Scientist: One arginine stands out at this site, sitting on a target loop with several binder side chains gathered around it. The target is the histone acetyltransferase Rv0428c-like SH3 domain-containing protein from Actinomycetes, possibly just one domain of it.

Target sequence: MNQALARLAGLPLGTRVVVRYRIPGGSTDALGELAARDALSCTVATRTGEVVVALADVQLAKEVPPPPPRRDRRII

Starting minibinder, 90 residues: DIEFLIRFLNRVKEFVKENAGGLDEAQYILDNYENKILAAKSEEEAKDLILDFLDRIWFILQDSESANKEIIAAIKSLYDEFEDYEEENQ

Computed backbone of the complex, before any changes:
Amino acid sequence: MNQALARLAGLPLGTRVVVRYRIPGGSTDALGELAARDALSCTVATRTGEVVVALADVQLAKEVPPPPPRRDRRII
Amino acid sequence: DIEFLIRFLNRVKEFVKENAGGLDEAQYILDNYENKILAAKSEEEAKDLILDFLDRIWFILQDSESANKEIIAAIKSLYDEFEDYEEENQ
Repeated sequence: MNQALARLAGLPLGTRVVVRYRIPGGSTDALGELAARDALSCTVATRTGEVVVALADVQLAKEVPPPPPRRDRRII
Repeated sequence: DIEFLIRFLNRVKEFVKENAGGLDEAQYILDNYENKILAAKSEEEAKDLILDFLDRIWFILQDSESANKEIIAAIKSLYDEFEDYEEENQ
């Protein structure tokens, strides 16, 4: 079992992740929350929509940190 | 406003080249996200993809040895500028 698949199997649903996977001609990333997984695939809920990734195509999977804190701008 | 988003994309690209350009992940991220952003079907999609681009840069800076306090402050400033744009326009 490669390290990326082991990480995906261990992460709770809702965890923020980046999943890099093979596509024709190269690779791409899905960045978002891990919304679902099964024996053959995982689903990442990105800002632009859900991406279903075949586990056989996964090259990298990591939990990612939250974005930096915003400036304190208290406006009523 | 597509014009602002294109200018902002270019500024983020320059930030990456100046501060993370020697990293293998940096070139991959530049190519991947520029292609996605320029192919966006709406301003809303483009805004979402620009934030994804910033988040990926933030992550590689956190994961690499090249992040110092000036670089961290600079990317936080980019986030702030984009947030200001979003608030003014929505």

Colleague: That is the target's Arg47, which faces binder helix 3. Helix 2 meets the target strand carrying Thr28 and Asp29, while helix 4 follows its tail of prolines and arginines. All structures and outcomes here are computed, not measured.

Scientist: Binder Leu51, on helix 3, rests against target Arg47. Does p.Leu51Ser make the binder stick better?

Colleague: No, predicted binding worsens. Serine hydrogen-bonds to Arg47, but binder Asp55 loses its salt bridge there and binder Phe59 leaves target Val64. Leucine's bulk may help position the arginine.

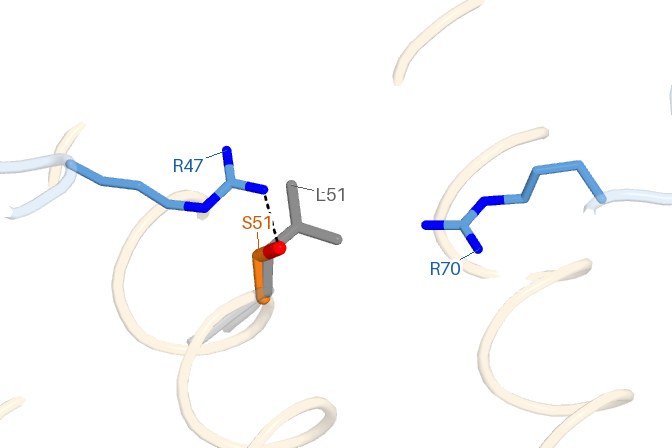
The p.Leu51Ser site, with the old side chain in gray, the new one in orange, and target Arg47 and Arg70 in blue. Only one of the repeated predictions is pictured each time, with dashes for its possible hydrogen bonds; the discussion ignores those that don't recur across predictions.

Scientist: Binder Tyr28 and Arg56 engage target Asp29, Asp55 pairs with target Arg16 and Arg47, and Asp84 with target Arg71 and Arg73. Is p.Tyr28Asp+p.Asp55Tyr+p.Arg56Phe+p.Asp84Glu stronger, weaker or unchanged?

Colleague: Much weaker in the prediction, with no reliable docking. Removing complementary charges probably hurts, though no single mutation can be blamed.

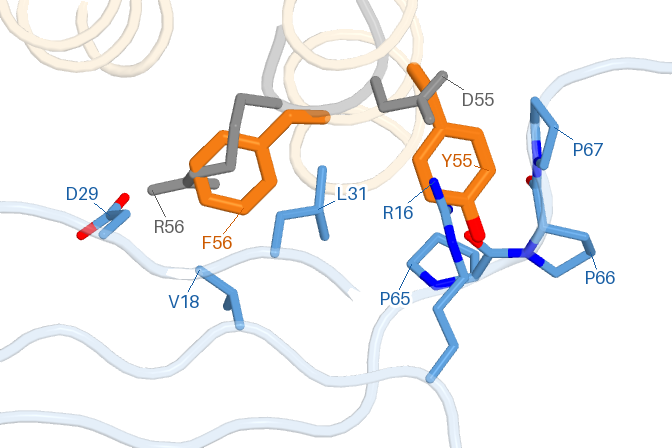
Mutations p.Asp55Tyr+p.Arg56Phe laid onto the earlier pose, near target Arg16, Val18 and Asp29.

Scientist: Good idea or bad: p.Tyr28Arg+p.Tyr33Phe+p.Arg56Ile+p.Glu83Lys? Besides those partners of target Asp29, it replaces Tyr33, which grazes target Asp29 and Leu31, and Glu83, which pairs with target Arg70 and Arg73.

Colleague: Bad idea; predicted binding collapses and no convincing pose emerges. The new positive charges plausibly repel the target's arginines.

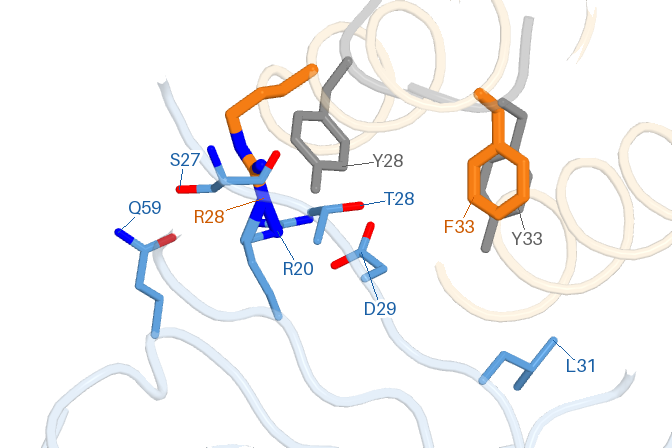
Mutations p.Tyr28Arg+p.Tyr33Phe beside target Arg20, Thr28, Asp29 and Leu31.

Scientist: Glu25, in a binder loop, forms a salt bridge with target Arg20. Does p.Glu25Arg improve binding?

Colleague: No, modelled binding is worse. The arginine reaches target Asp29 but sits near the like-charged Arg20, and binder Tyr28 loses its hydrogen bonds. The new pairing apparently cannot repay those costs.

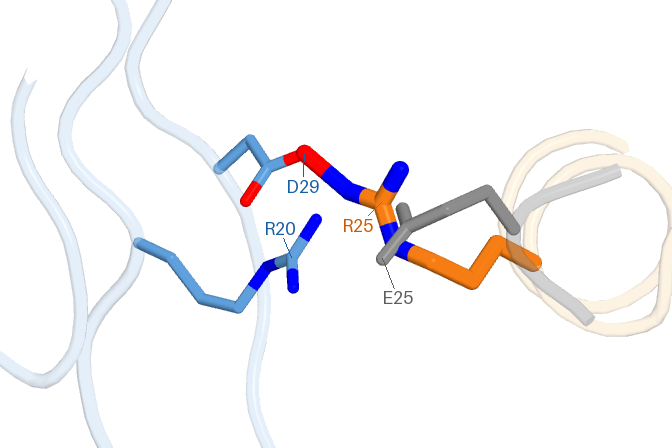
Mutation p.Glu25Arg with target Arg20 and Asp29, the old binder laid onto the new pose.

Scientist: Asp52, on helix 3, touches target Leu31 and pairs with target Arg47. How would you classify p.Asp52Ser?

Colleague: Essentially no predicted change, so the starting design remains the current lead. Serine only brushes those residues, while binder Gln62 gains contact with target Pro65. This salt bridge seems dispensable, perhaps because binder Asp55 also pairs with Arg47.

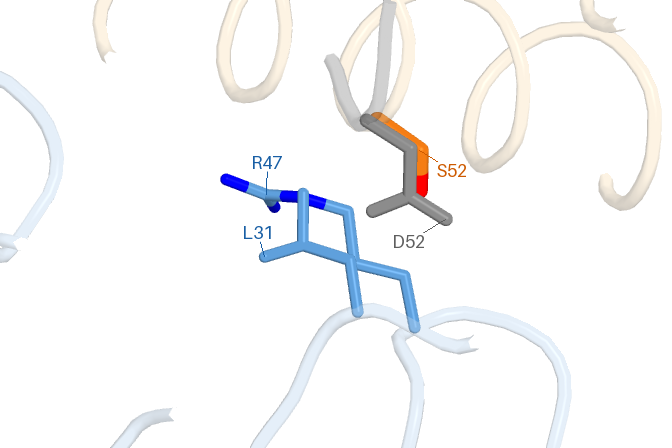
Mutation p.Asp52Ser beside target Leu31 and Arg47.

Scientist: On helix 4, Glu83 lies against target Arg70 and forms salt bridges with it and Arg73. Is p.Glu83Tyr a good or bad idea?

Colleague: Good idea; predicted affinity rises, and this variant becomes the current lead. Tyrosine still lies against Arg70 and hydrogen-bonds to the backbone of target Pro68, while binder Glu86 takes over the Arg70 salt bridge. The gain probably comes from adding a backbone anchor while keeping that arginine paired.

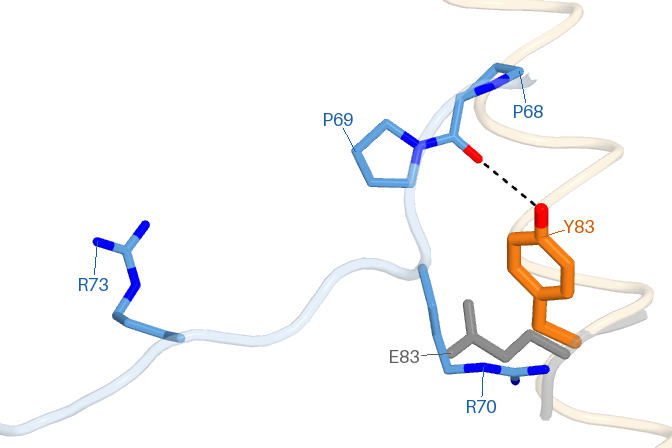
Mutation p.Glu83Tyr among target Pro68, Pro69, Arg70 and Arg73.

Scientist: Binder Glu25 pairs with target Arg20, Tyr28 and Lys36 hydrogen-bond to target Thr28 and Asp29, and Tyr79 covers target Pro67 and Pro68. Does p.Glu25Gln+p.Tyr28Gln+p.Lys36Ala+p.Tyr79Phe help?

Colleague: No, predicted binding is far worse. Phenylalanine keeps the proline contacts, but Gln25 hardly reaches the target and positions 28 and 36 let go. Losing helix 2's hold on the strand is a likely contributor.

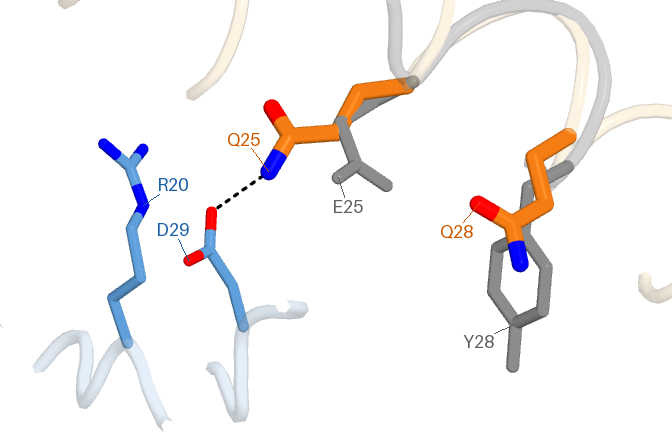
Mutations p.Glu25Gln+p.Tyr28Gln with target Arg20 and Asp29, the old binder laid onto the new pose.

Scientist: Binder Phe59 nestles among target Val18, Lys62, Val64 and Pro65, and binder Asp63 skims Lys62. Changing them along with Leu51, at target Arg47, and Tyr79, at the prolines, gives p.Leu51Glu+p.Phe59Leu+p.Asp63Tyr+p.Tyr79Trp. Stronger, weaker or unchanged?

Colleague: Far weaker by prediction, without a trustworthy pose. Resizing the aromatic side chains may spoil the fit, but the effects cannot be separated.

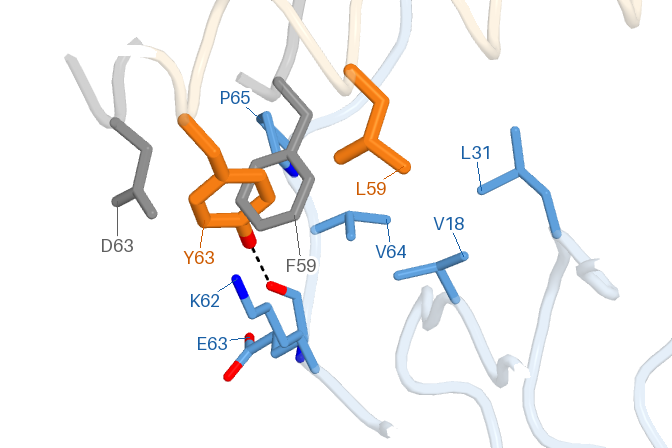
Mutations p.Phe59Leu+p.Asp63Tyr near target Val18, Lys62, Val64 and Pro65.

Scientist: Asp48, on helix 3, leans on target Arg47. Good idea or bad: p.Asp48Ala?

Colleague: Neither, really. Predicted binding holds steady, and the mutation is not kept. Alanine still touches Arg47, suggesting that a charge is unnecessary here.

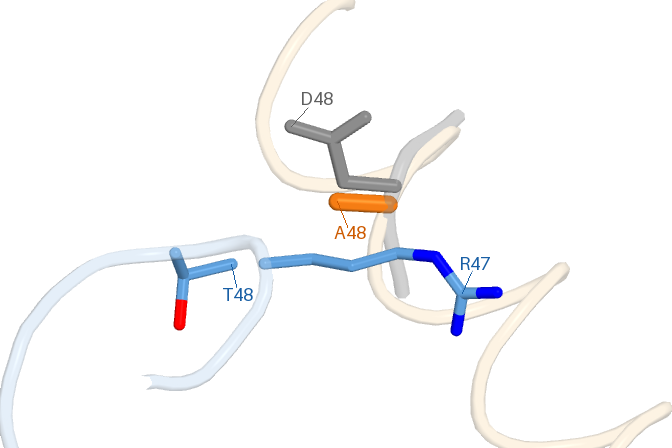
Mutation p.Asp48Ala beside target Arg47 and Thr48.

Scientist: Binder Tyr28 spans target Arg20, Ser27, Thr28 and Asp29, hydrogen-bonding to the strand's backbone and to Asp29's side chain. Does p.Tyr28Leu bind better?

Colleague: No, computed binding declines. Leucine retains only the Arg20 contact. This position probably needs tyrosine's reach and hydrogen bonding, which a shorter hydrocarbon side chain cannot supply.

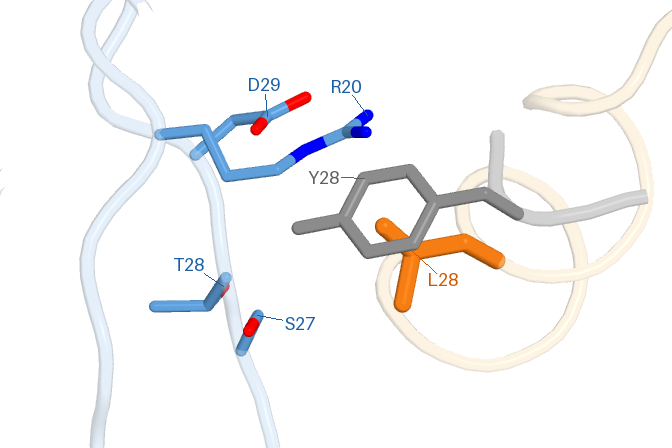
Mutation p.Tyr28Leu with target Arg20, Ser27, Thr28 and Asp29.

Scientist: Glu86, on helix 4, now pairs with target Arg70. Where does p.Glu86Asp fall?

Colleague: Among the weaker predicted binders. Aspartate makes no lasting target contact, and binder Tyr83 loses its hydrogen bond to target Pro68. The charge is the same, but the side chain appears one carbon too short.

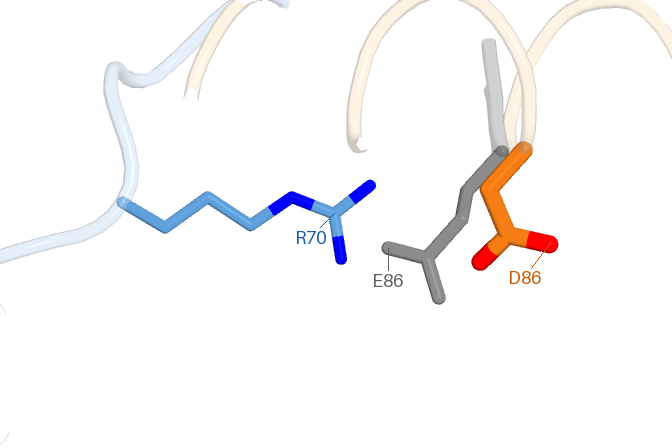
Mutation p.Glu86Asp near target Arg70.

Scientist: Asp55, on helix 3, bridges target Arg16 and Arg47. Is p.Asp55Glu a good or bad move?

Colleague: Bad; predicted binding drops sharply. Glutamate keeps both salt bridges and adds contacts with target Leu31 and Pro67, so the local contacts don't explain it. Binder Tyr28 loses part of its hold on the strand, hinting that the extra length shifts the binder.

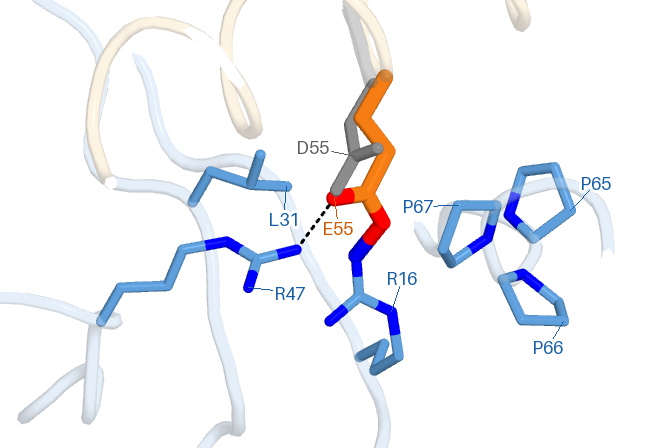
Mutation p.Asp55Glu among target Arg16, Leu31, Arg47 and Pro67.

Scientist: Back at binder Asp48, against target Arg47, does p.Asp48Thr strengthen binding?

Colleague: No, it is predicted to weaken it. Threonine touches both target Arg47 and Thr48, so lost contact is no explanation. Since alanine is tolerated, the branched shape, which suits helices poorly, is a likelier cause than the missing charge.

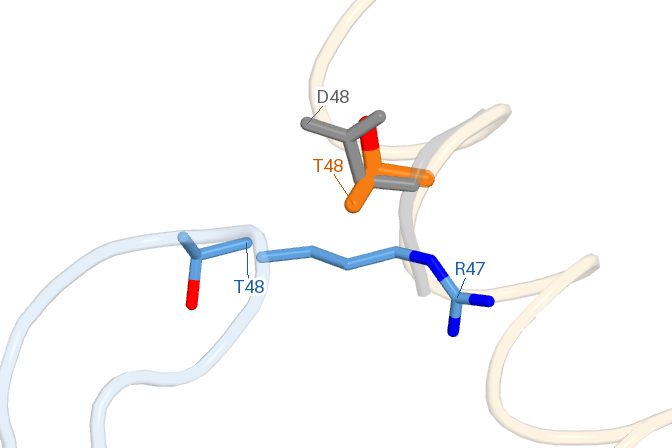
Mutation p.Asp48Thr beside target Arg47 and Thr48.

Scientist: Binder Asp52, Arg56 and Glu86 pair with target Arg47, Asp29 and Arg70 respectively, and Tyr79 rests on the target's prolines. How does p.Asp52Asn+p.Arg56Leu+p.Tyr79Gln+p.Glu86Lys sort?

Colleague: As a far weaker predicted binder, with no dependable placement. Stripping salt bridges and an aromatic ring while putting lysine near Arg70 probably disrupts too much at once.

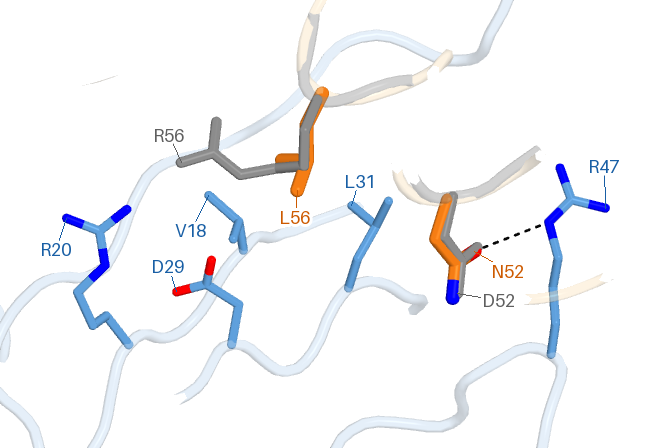
Mutations p.Asp52Asn+p.Arg56Leu near target Val18, Asp29, Leu31 and Arg47.

Scientist: Binder Tyr33 and Asp63 touch the target only lightly, Leu49 meets target Thr48, and Asp55 holds target Arg16 and Arg47. Good idea or bad: p.Tyr33His+p.Leu49Lys+p.Asp55Leu+p.Asp63Asn?

Colleague: Bad idea; expected binding falls steeply, and the pose is uncertain. I suspect the loss of the acid between those arginines, though this variant doesn't isolate it.

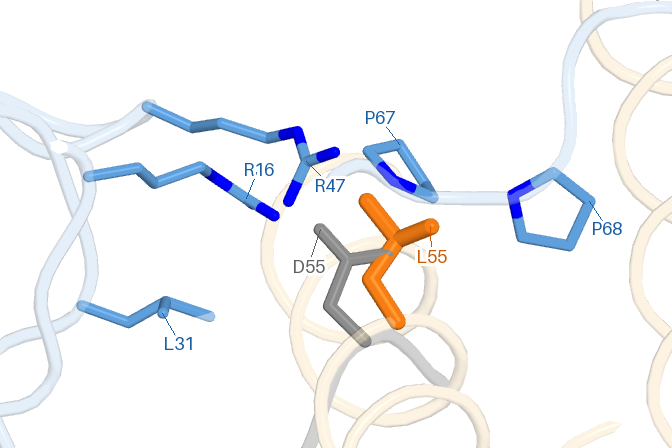
Mutation p.Asp55Leu laid onto the earlier pose, with target Arg16, Leu31 and Arg47.

Scientist: Ile2, on helix 1, has no stable target contact. Binder Glu25 pairs with target Arg20, Asn32 hydrogen-bonds to target Thr28, and Leu49 touches target Thr48. Does p.Ile2Met+p.Glu25Asp+p.Asn32Ile+p.Leu49Tyr stick better?

Colleague: Yes, predicted binding improves, making this the current lead. Met2 stays off the interface, Asp25 keeps the salt bridge, and Tyr49 still meets Thr48. Ile32 gives up the hydrogen bond and lies across target Thr28 and Asp29, while binder Tyr33 now hydrogen-bonds to Asp29. A closer fit along the strand may explain the gain, but the credit belongs to the set.

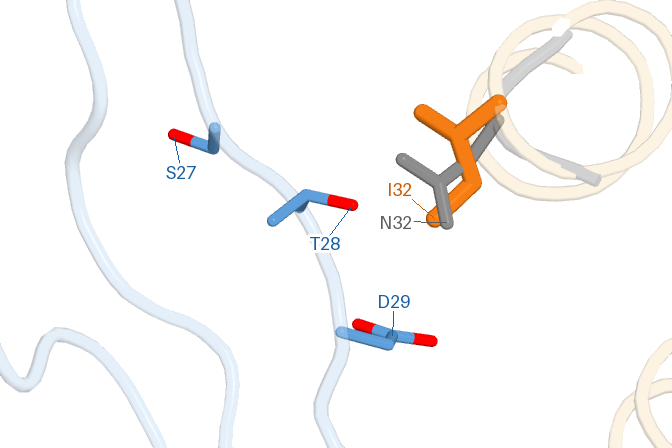
Mutation p.Asn32Ile beside target Ser27, Thr28 and Asp29.

Scientist: Tyr79, on helix 4, sits against target Pro67 and Pro68. Is p.Tyr79Phe alone stronger, weaker or unchanged?

Colleague: Weaker, in the model. The ring still meets both prolines, but binder Tyr33 loses target Asp29 and binder Phe59 loses target Val18. The hydroxyl may influence how the binder sits, although no direct contact shows why.

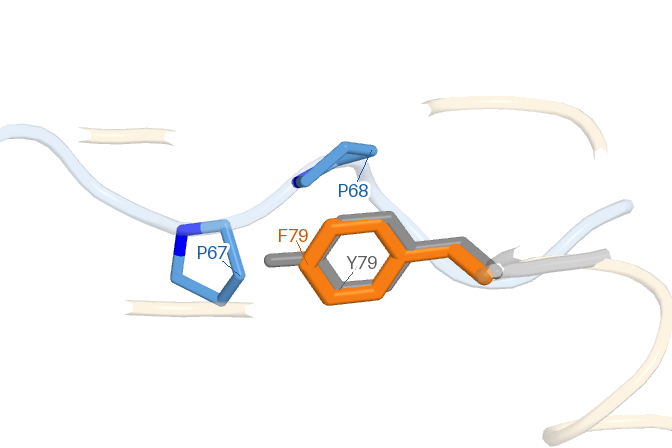
Mutation p.Tyr79Phe with target Pro67 and Pro68.

Scientist: Binder Ile32 and Tyr33 both contact target Asp29, Asp48 touches target Arg47 and Thr48, and Gln62 meets target Pro65. Is p.Ile32Asn+p.Tyr33Gly+p.Asp48Glu+p.Gln62Tyr a good or bad idea?

Colleague: Bad; modelled affinity plunges. Tyr62 keeps Pro65, but Glu48 only grazes Arg47, positions 32 and 33 disengage, and binder Tyr28 loses several contacts. Helix 2 seems to loosen, perhaps partly because glycine destabilizes helices.

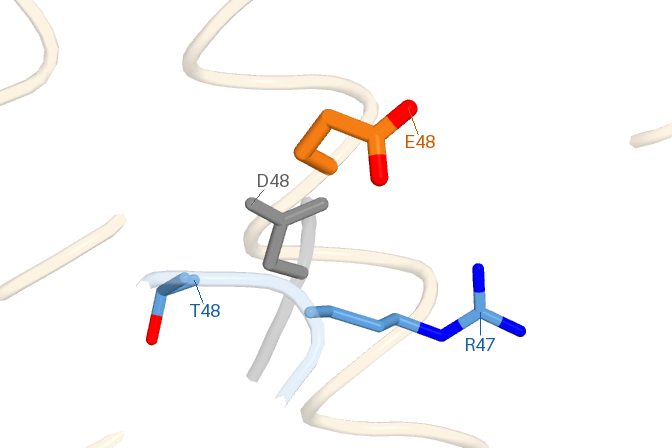
Mutation p.Asp48Glu near target Arg47 and Thr48.

Scientist: Binder Asp52 still touches target Leu31 and pairs with target Arg47. Does p.Asp52Leu improve things?

Colleague: No, predicted binding is much worse. Leucine touches both without the salt bridge, and binder Ile32 and Tyr33 lose target Asp29. Because serine is tolerated in the starting design, greasy bulk is a likelier problem than lost charge.

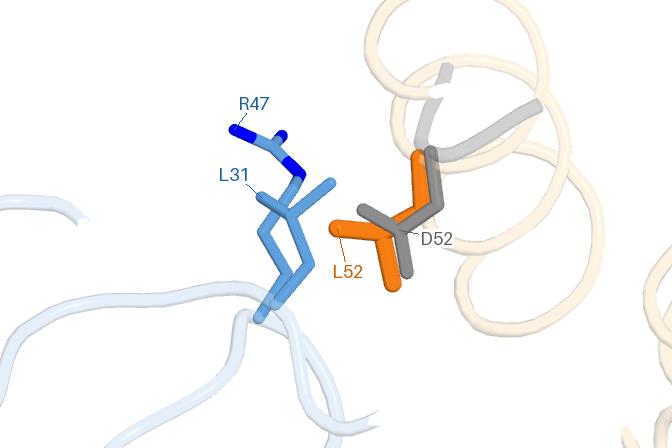
Mutation p.Asp52Leu beside target Leu31 and Arg47.

Scientist: Which design comes out best overall?

Colleague: The one carrying p.Ile2Met+p.Glu25Asp+p.Asn32Ile+p.Leu49Tyr+p.Glu83Tyr, which is predicted to bind far better than the start, with a confidently modelled interface.

Its sequence: DMEFLIRFLNRVKEFVKENAGGLDDAQYILDIYENKILAAKSEEEAKDYILDFLDRIWFILQDSESANKEIIAAIKSLYDEFYDYEEENQ

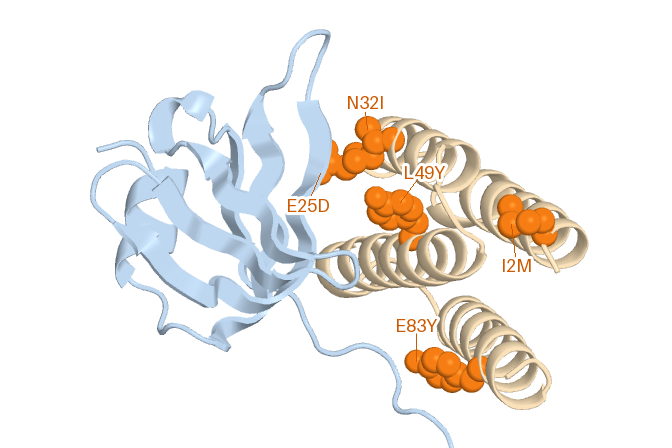
The whole final complex, with the target in pale blue, the binder in pale orange, and side chains that differ from the start as orange spheres.

Scientist: So what does this target want from a binder?

Colleague: The predictions favor acids of suitable length facing its arginines: either acid at binder position 25 for target Arg20, Asp55 for target Arg16 and Arg47, and Glu86 for target Arg70. They favor tyrosines at binder position 28 for the strand and at 79 and 83 for the proline-rich tail, plus Leu51 against Arg47.

The best design also surrounds target Asp29 with binder Ile32, Tyr33 and Arg56, and sets binder Trp58 and Phe59 against the target's prolines and valines, though no variant tests these individually.

Binder positions 48 and 52 can give up their charge for alanine and serine respectively, but the predictions disfavor threonine at 48 and leucine at 52. They also argue against adding positive charge near the target's arginines, stripping helix 2 of its strand contacts, and assuming that aspartate and glutamate, or tyrosine and phenylalanine, are interchangeable.